Designing a minibinder for a Hymenobacter N-acetyltransferase

The target is an N-acetyltransferase from Hymenobacter.

Target sequence: MASFVEHQHPQHFRISTDPGQLDVAAIHRYLSQDSYWALNIPRETVERALAHSLNFGLYAPDGRLAGFARIVSDYATFAWLCDVFVLPEFRGQGLSKWLMECVFAHPDLQGLRRKMLATLDAHGLYTQFGFVPLPTPERFLEVRLPNPYGAPTAN

Starting binder sequence: QNFRGVTDNEDLAIALPRELEKIKDRSPAERRAAFEEFLKQMTPEQAAFATQIYRPFERDPNIFEFQHQ

Structure prediction before any mutation:
Amino acid sequence: MASFVEHQHPQHFRISTDPGQLDVAAIHRYLSQDSYWALNIPRETVERALAHSLNFGLYAPDGRLAGFARIVSDYATFAWLCDVFVLPEFRGQGLSKWLMECVFAHPDLQGLRRKMLATLDAHGLYTQFGFVPLPTPERFLEVRLPNPYGAPTAN
Amino acid sequence: QNFRGVTDNEDLAIALPRELEKIKDRSPAERRAAFEEFLKQMTPEQAAFATQIYRPFERDPNIFEFQHQ
């Protein structure tokens, strides 16, 4: 069984890839209720995604989830960085950068031909890690499932 | 016209947070008024989804910083 990656911060925050430590309920609550990209995502969809991903939990000193990153990868050629967040009460402390440093340091993510993500406007964080806009975006095609998590109720 | 050509919830999930980021430093009342103007450009179905996006932004106008799909 491969060892999990563990990191400690001087202020007692932790990052771990141990799936046994994941707070799935907290991850689901944030994605389904607060994220702009995954509103209304079902719990079972999150569970399935986590089961097929390399997951980085960021934990506060009291053990609560403070942030998260999910990596879909073959560990050989390609990675897609997904669902990266730091919870609002923990922002402004450099934790997003530290989370990304731990992701980029992960031994199984070295030597990949490409790492990709999609983001609205977080340029300053991600360019520090070498991300650039796609030089030829027209080479990338998608099949989109519109409204995958259903219509919301009227408020 | 901020939301012309938006056809599904995924388009709106991109377009609305971008518009909200432009007004995040305004007062709560000014942000709500701007959001009400955005709603006038939407179908009832789109407006319901937009309200779900707005709710976390209303609580914390920095909610969309450093996040990605």

All structures and binding effects described here are predicted by computation, and none was measured in a laboratory.

Round 1. What does T7Y+Q67R do to the starting binder, our first working design?

Result: The variant is inferior by the score. Binder loop residue Thr7 has no steady contact, whereas Gln67, in the tail, hydrogen-bonds to target Tyr30 and Thr119 and rests against Trp37. The variant cannot be placed reliably, so we cannot tell which larger side chain is responsible.

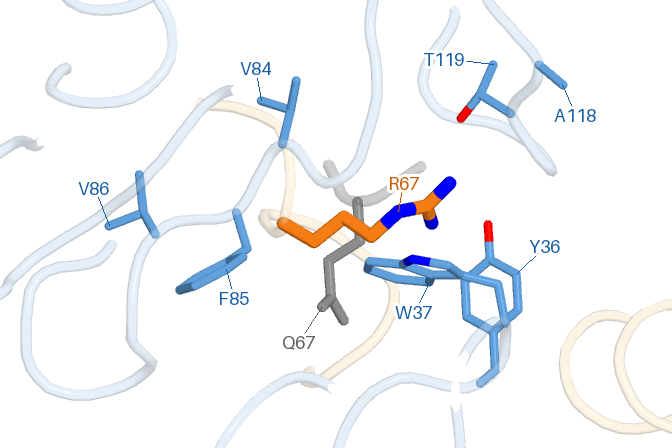
Q67R, overlaid on the earlier pose near target Tyr36, Trp37 and Thr119, with the old side chain gray, the new one orange and target residues blue. Here and below, any dashes link polar atoms that lie close in one sampled model; the text follows the consensus of the predictions, so the two can differ.

Round 2. How does F49D+R59A, in helix 3, fare?

Result: By the score it is inferior, and its pose is uncertain. Binder Phe49 covers target Leu39 and Pro152, while Arg59 forms a salt bridge with target Asp34. Aspartate is a poor partner for nonpolar surface and alanine cannot pair with a charge, so either loss could matter.

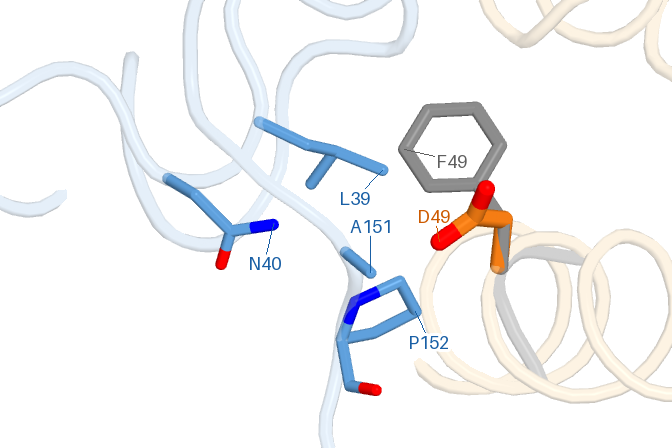
F49D, overlaid on the earlier pose beside target Leu39 and Pro152.

Round 3. What happens with Q52R+F66A?

Result: This pair also scores as inferior. In helix 3, binder Gln52 lies against target Leu39 and Pro152 and hydrogen-bonds to Asn40; in the tail, Phe66 meets target Leu125. No dependable pose emerges, perhaps because arginine fits poorly or because the aromatic ring is missed.

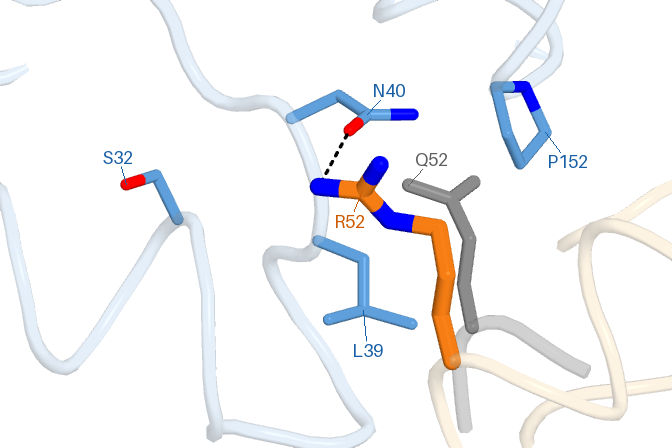
Q52R with target Leu39, Asn40 and Pro152.

Round 4. And N9S+Q67R?

Result: The score ranks it inferior, so the starting binder stays. Binder Asn9, in helix 1, hydrogen-bonds to target Asn147, which a shorter serine might not reach. Gln67's amide is lost too, and without a trustworthy pose the effects cannot be separated.

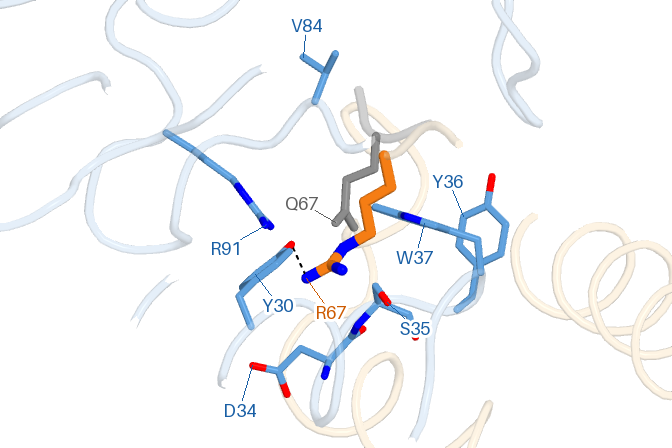
Q67R near target Tyr30, Tyr36 and Trp37.

Round 5. What about E21K+E65D?

Result: This variant is superior by the score and becomes the working design. Binder Glu21, in helix 1, has no steady partner, but Lys21 lies against target Leu120 and forms a salt bridge with Asp121. In the tail, Glu65 only grazes target Arg91, and Asp65 makes no lasting contact. Binder Ile14 also gains contact with target Tyr36. The new charge pair is a plausible explanation, though neither substitution is tested alone.

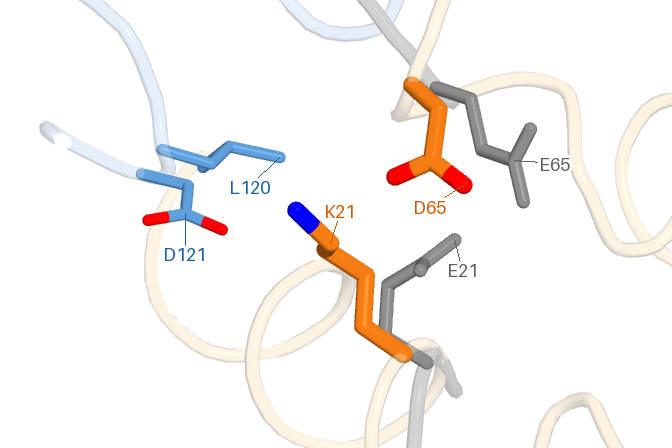
E21K and E65D, with target Leu120 and Asp121.

Round 6. How does T7Y+Q67R behave on this new background?

Result: It is far inferior by the score. Binder Thr7 still lacks a partner, while Gln67 now hydrogen-bonds to target Tyr30 and the backbone of Asp34 and Tyr36. The variant has no reliable pose to show what replaces these bonds.

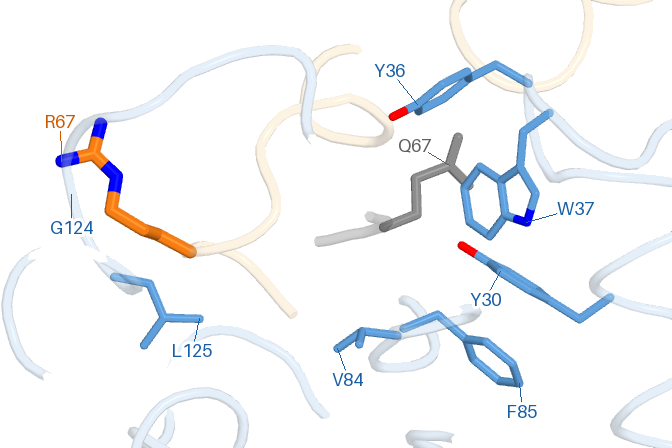
Q67R, overlaid on the earlier pose near target Tyr30, Tyr36 and Trp37.

Round 7. What does P17I+Q67R do?

Result: The score finds it far superior, and it is carried forward. In helix 1, binder Pro17 touches target Tyr36 and Leu120; Ile17 keeps only Tyr36, but restores the backbone NH that a helix normally needs. The pose shifts, and Arg67 lies against target Asp121, away from glutamine's old partners. Binder Glu10 and Ile53 gain contact with target Trp37 and Tyr36, respectively. Q67R accompanied three losses, so its effect probably depends on its companion; a more regular helix may allow the new arrangement.

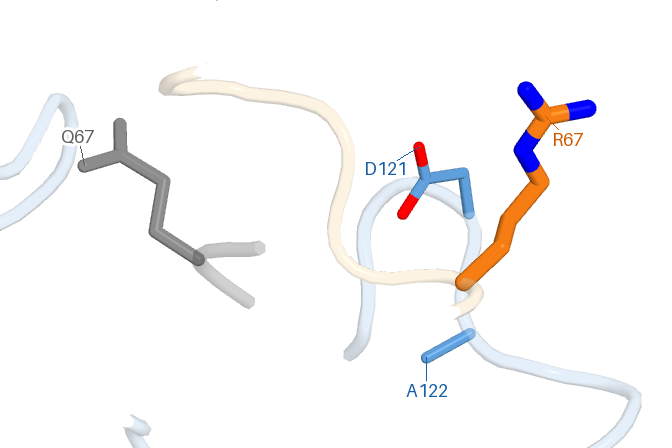
Q67R beside target Asp121 and Ala122, with the old binder overlaid on the new pose.

Round 8. What follows from R67A+Q69G in the tail?

Result: An inferior design, by the score. The pose moves, with binder Ala67 meeting target Trp37 and Phe85 instead of Asp121. Binder Gln69 lies against target Phe85, Val86 and Arg91, whereas Gly69 makes only a backbone hydrogen bond with Asp83. Binder Phe66 also leaves target Tyr36 and Trp37, suggesting that the trimmed tail settles less well.

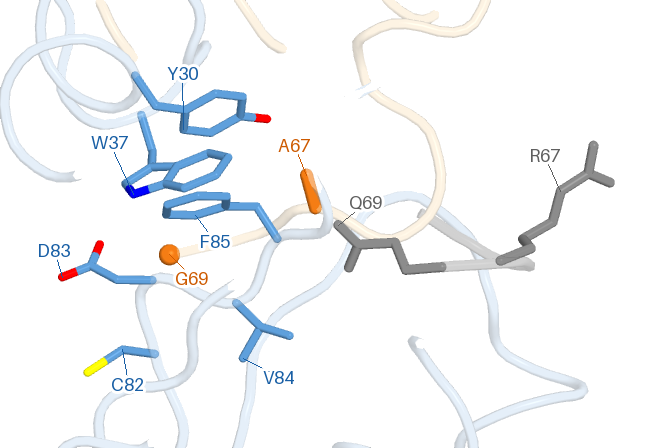
R67A and Q69G near target Trp37, Asp83 and Phe85, with the old binder overlaid on the new pose.

Round 9. How does P56I+F64Y compare?

Result: Superior by the score, it takes over as the working design. In helix 3, binder Pro56 touches target Asp34, and Ile56 reaches Leu39 as well. In the tail, Tyr64 retains phenylalanine's contact with target Tyr36, adds Ser35 and hydrogen-bonds to the backbone of Asp34. Extra nonpolar contact, a helix freed of proline and the added hydroxyl could each contribute.

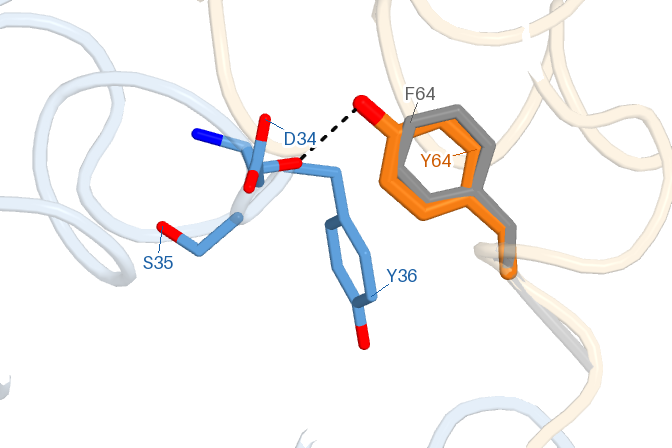
F64Y with target Asp34, Ser35 and Tyr36.

Round 10. What if helix 3 takes F49Y+I53E?

Result: The variant scores as far inferior and cannot be positioned with confidence. Binder Phe49 and Ile53 both cover target Leu39, and also touch Pro152 and Tyr36, respectively. Burying a hydroxyl or a carboxylate on this greasy patch is probably costly.

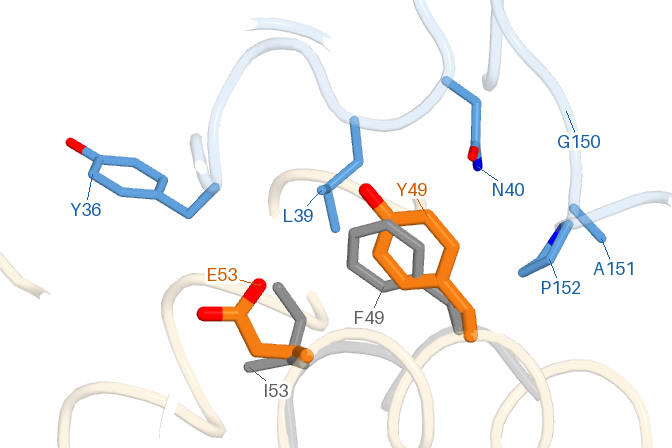
F49Y and I53E with target Tyr36, Leu39 and Pro152.

Round 11. What comes of T7N+Y64A?

Result: By the score, this is far inferior. Binder position 7 only brushes target Asn147, before and after. Ala64 gives up tyrosine's contacts with target Asp34, Ser35 and Tyr36 and touches Leu120 in a shifted pose. Losing the ring and its hydroxyl seems the likelier cause.

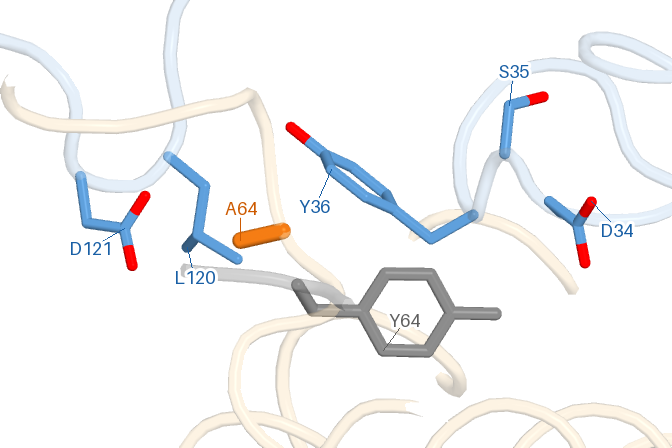
Y64A with target Asp34, Ser35, Tyr36 and Leu120.

Round 12. Where does K21H+R67Q land?

Result: It is inferior by the score. Binder His21 loses lysine's salt bridge with target Asp121, while Gln67 still touches that aspartate as arginine does. Both substitutions remove positive charge near an acid, which may explain the decline.

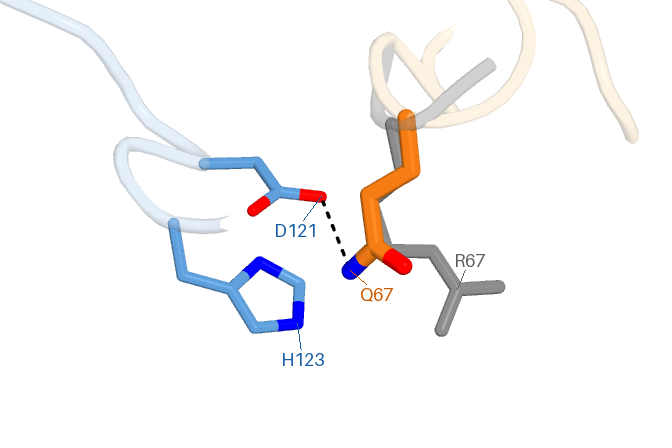
R67Q with target Asp121 and His123.

Round 13. What is the effect of A13V+A48V?

Result: The score judges it far inferior. In helix 1, binder Val13 touches target Tyr36 just as alanine does, and in helix 3, position 48 stays at the edge of target Pro152. Binder Glu10 loses target Tyr36 and Trp37. Crowding, or valine's weaker helix preference, may contribute, but the contacts do not fully explain so large a drop.

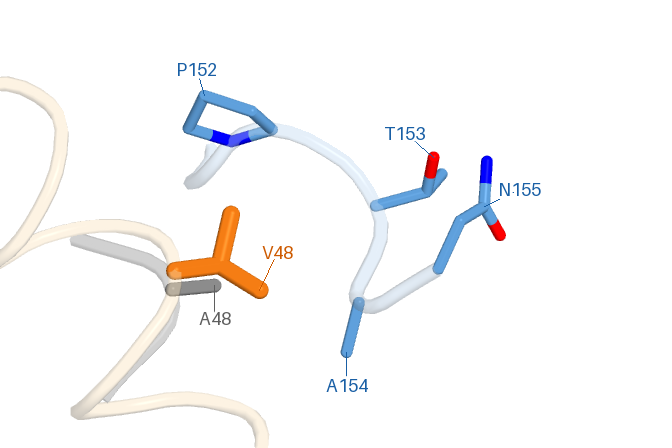
A48V near target Pro152 and Asn155.

Round 14. How about I56K+Q69W?

Result: This one is far inferior by the score. Binder Lys56 gains a salt bridge with target Asp34 but drops isoleucine's contact with Leu39. Trp69 keeps glutamine's neighbours, target Phe85, Val86 and Arg91, trading a hydrogen bond to Val86 for one to Ser96. Binder Tyr64 loses its bond to target Asp34, so the new charge pair may cost more than it supplies.

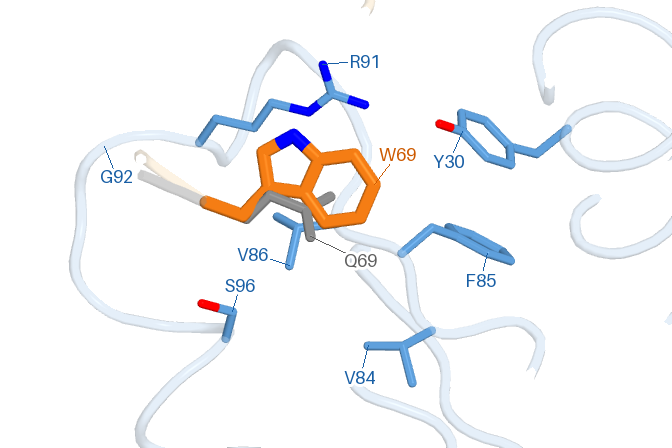
Q69W with target Phe85, Val86, Arg91 and Ser96.

Round 15. What do the loop substitutions D60S+D65V bring?

Result: A far inferior score. Binder Asp60 hardly reaches target Pro88, and Asp65 sits near the like charge of target Asp121; neither replacement makes steady contact. Removing repulsion might be expected to help, yet the pose shifts and binder Ile63 leaves target Asp34 and Pro88. Direct contacts do not explain this, though the aspartates may shape the loop.

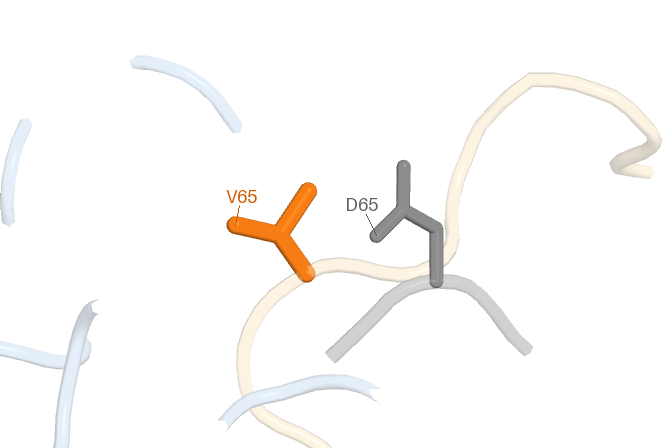
D65V, with the old binder overlaid on the new pose and no target residue near enough to draw.

Round 16. What happens under E10A+R67E?

Result: The pair ranks as inferior by the score. In helix 1, binder Glu10 rests against target Tyr36 and Trp37, which alanine scarcely reaches. Glu67 keeps only faint contact with target Asp121 and Ala122. Lost packing and charge repulsion are both plausible causes.

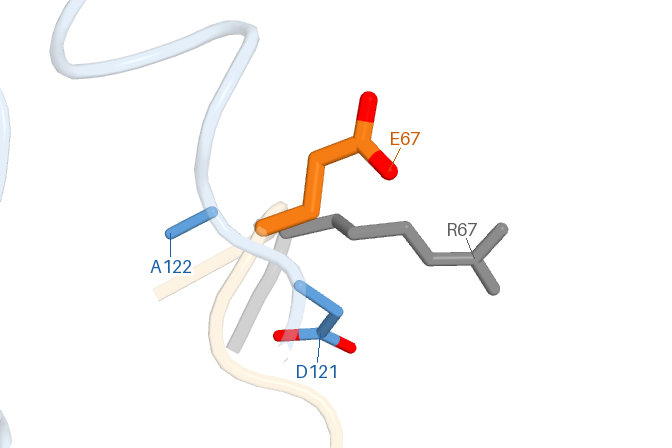
R67E with target Asp121 and Ala122.

Round 17. How does T7V+N62K fare?

Result: It is about level by the score, and the working design stays. Binder Val7, like threonine, only skims target Asn147. In the tail, Lys62 makes a backbone hydrogen bond to target Arg91, which asparagine merely grazes, while binder Ile63 loses target Pro88. These small changes may cancel.

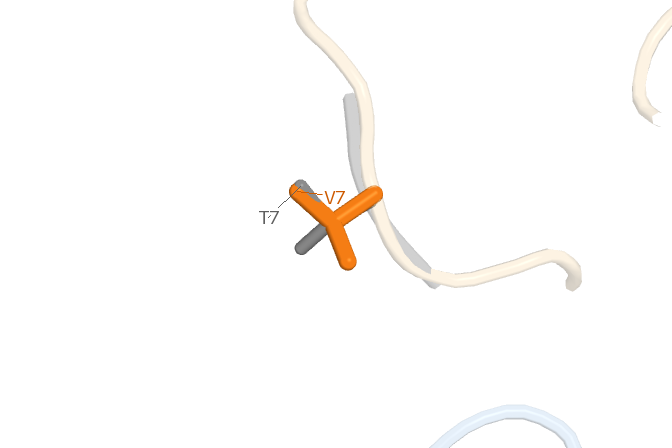
T7V, with no target residue near enough to draw.

The best design overall comes from round 9 and carries P17I+E21K+P56I+F64Y+E65D+Q67R. It is far superior to the start by the score, and its interface is predicted with confidence.

Final binder sequence: QNFRGVTDNEDLAIALIRELKKIKDRSPAERRAAFEEFLKQMTPEQAAFATQIYRIFERDPNIYDFRHQ

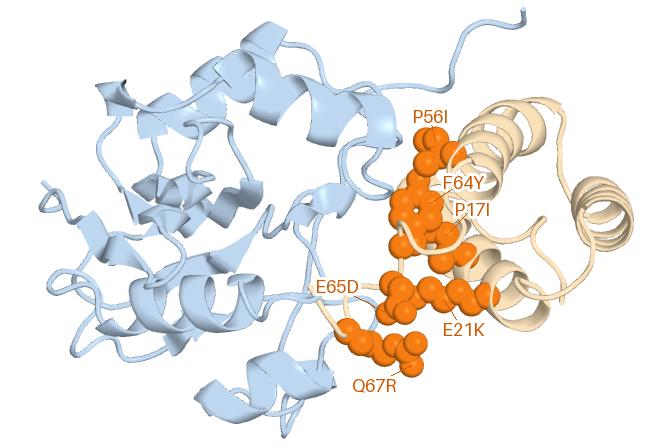
The final complex, with the target pale blue, the binder pale orange and side chains that differ from the start as orange spheres.

What, then, does this target want? The predictions favor nonpolar cover for target Tyr36, Leu39 and Pro152, supplied by binder Ala13, Ile14, Ile17, Phe49, Ile53 and Ile56, with aromatic Tyr64 and Phe66 reaching in from the tail. Long side chains at binder positions 10 and 69 meet target Trp37 and Phe85, respectively. Around this core, the predictions favor complementary charges: binder Lys21 and Arg67 near target Asp121, and binder Asp8 and Asp11 against target Arg144. Hydrogen bonds join binder Gln52 to target Asn40 and binder Tyr64 to the backbone of target Asp34.

Because the substitutions come in pairs, these preferences remain inferences. The predictions argue against placing charge on the Leu39 patch, trimming the tail's contacting side chains, introducing valine at binder positions 13 and 48 together, or replacing both loop aspartates, Asp60 and Asp65, just because they make little contact.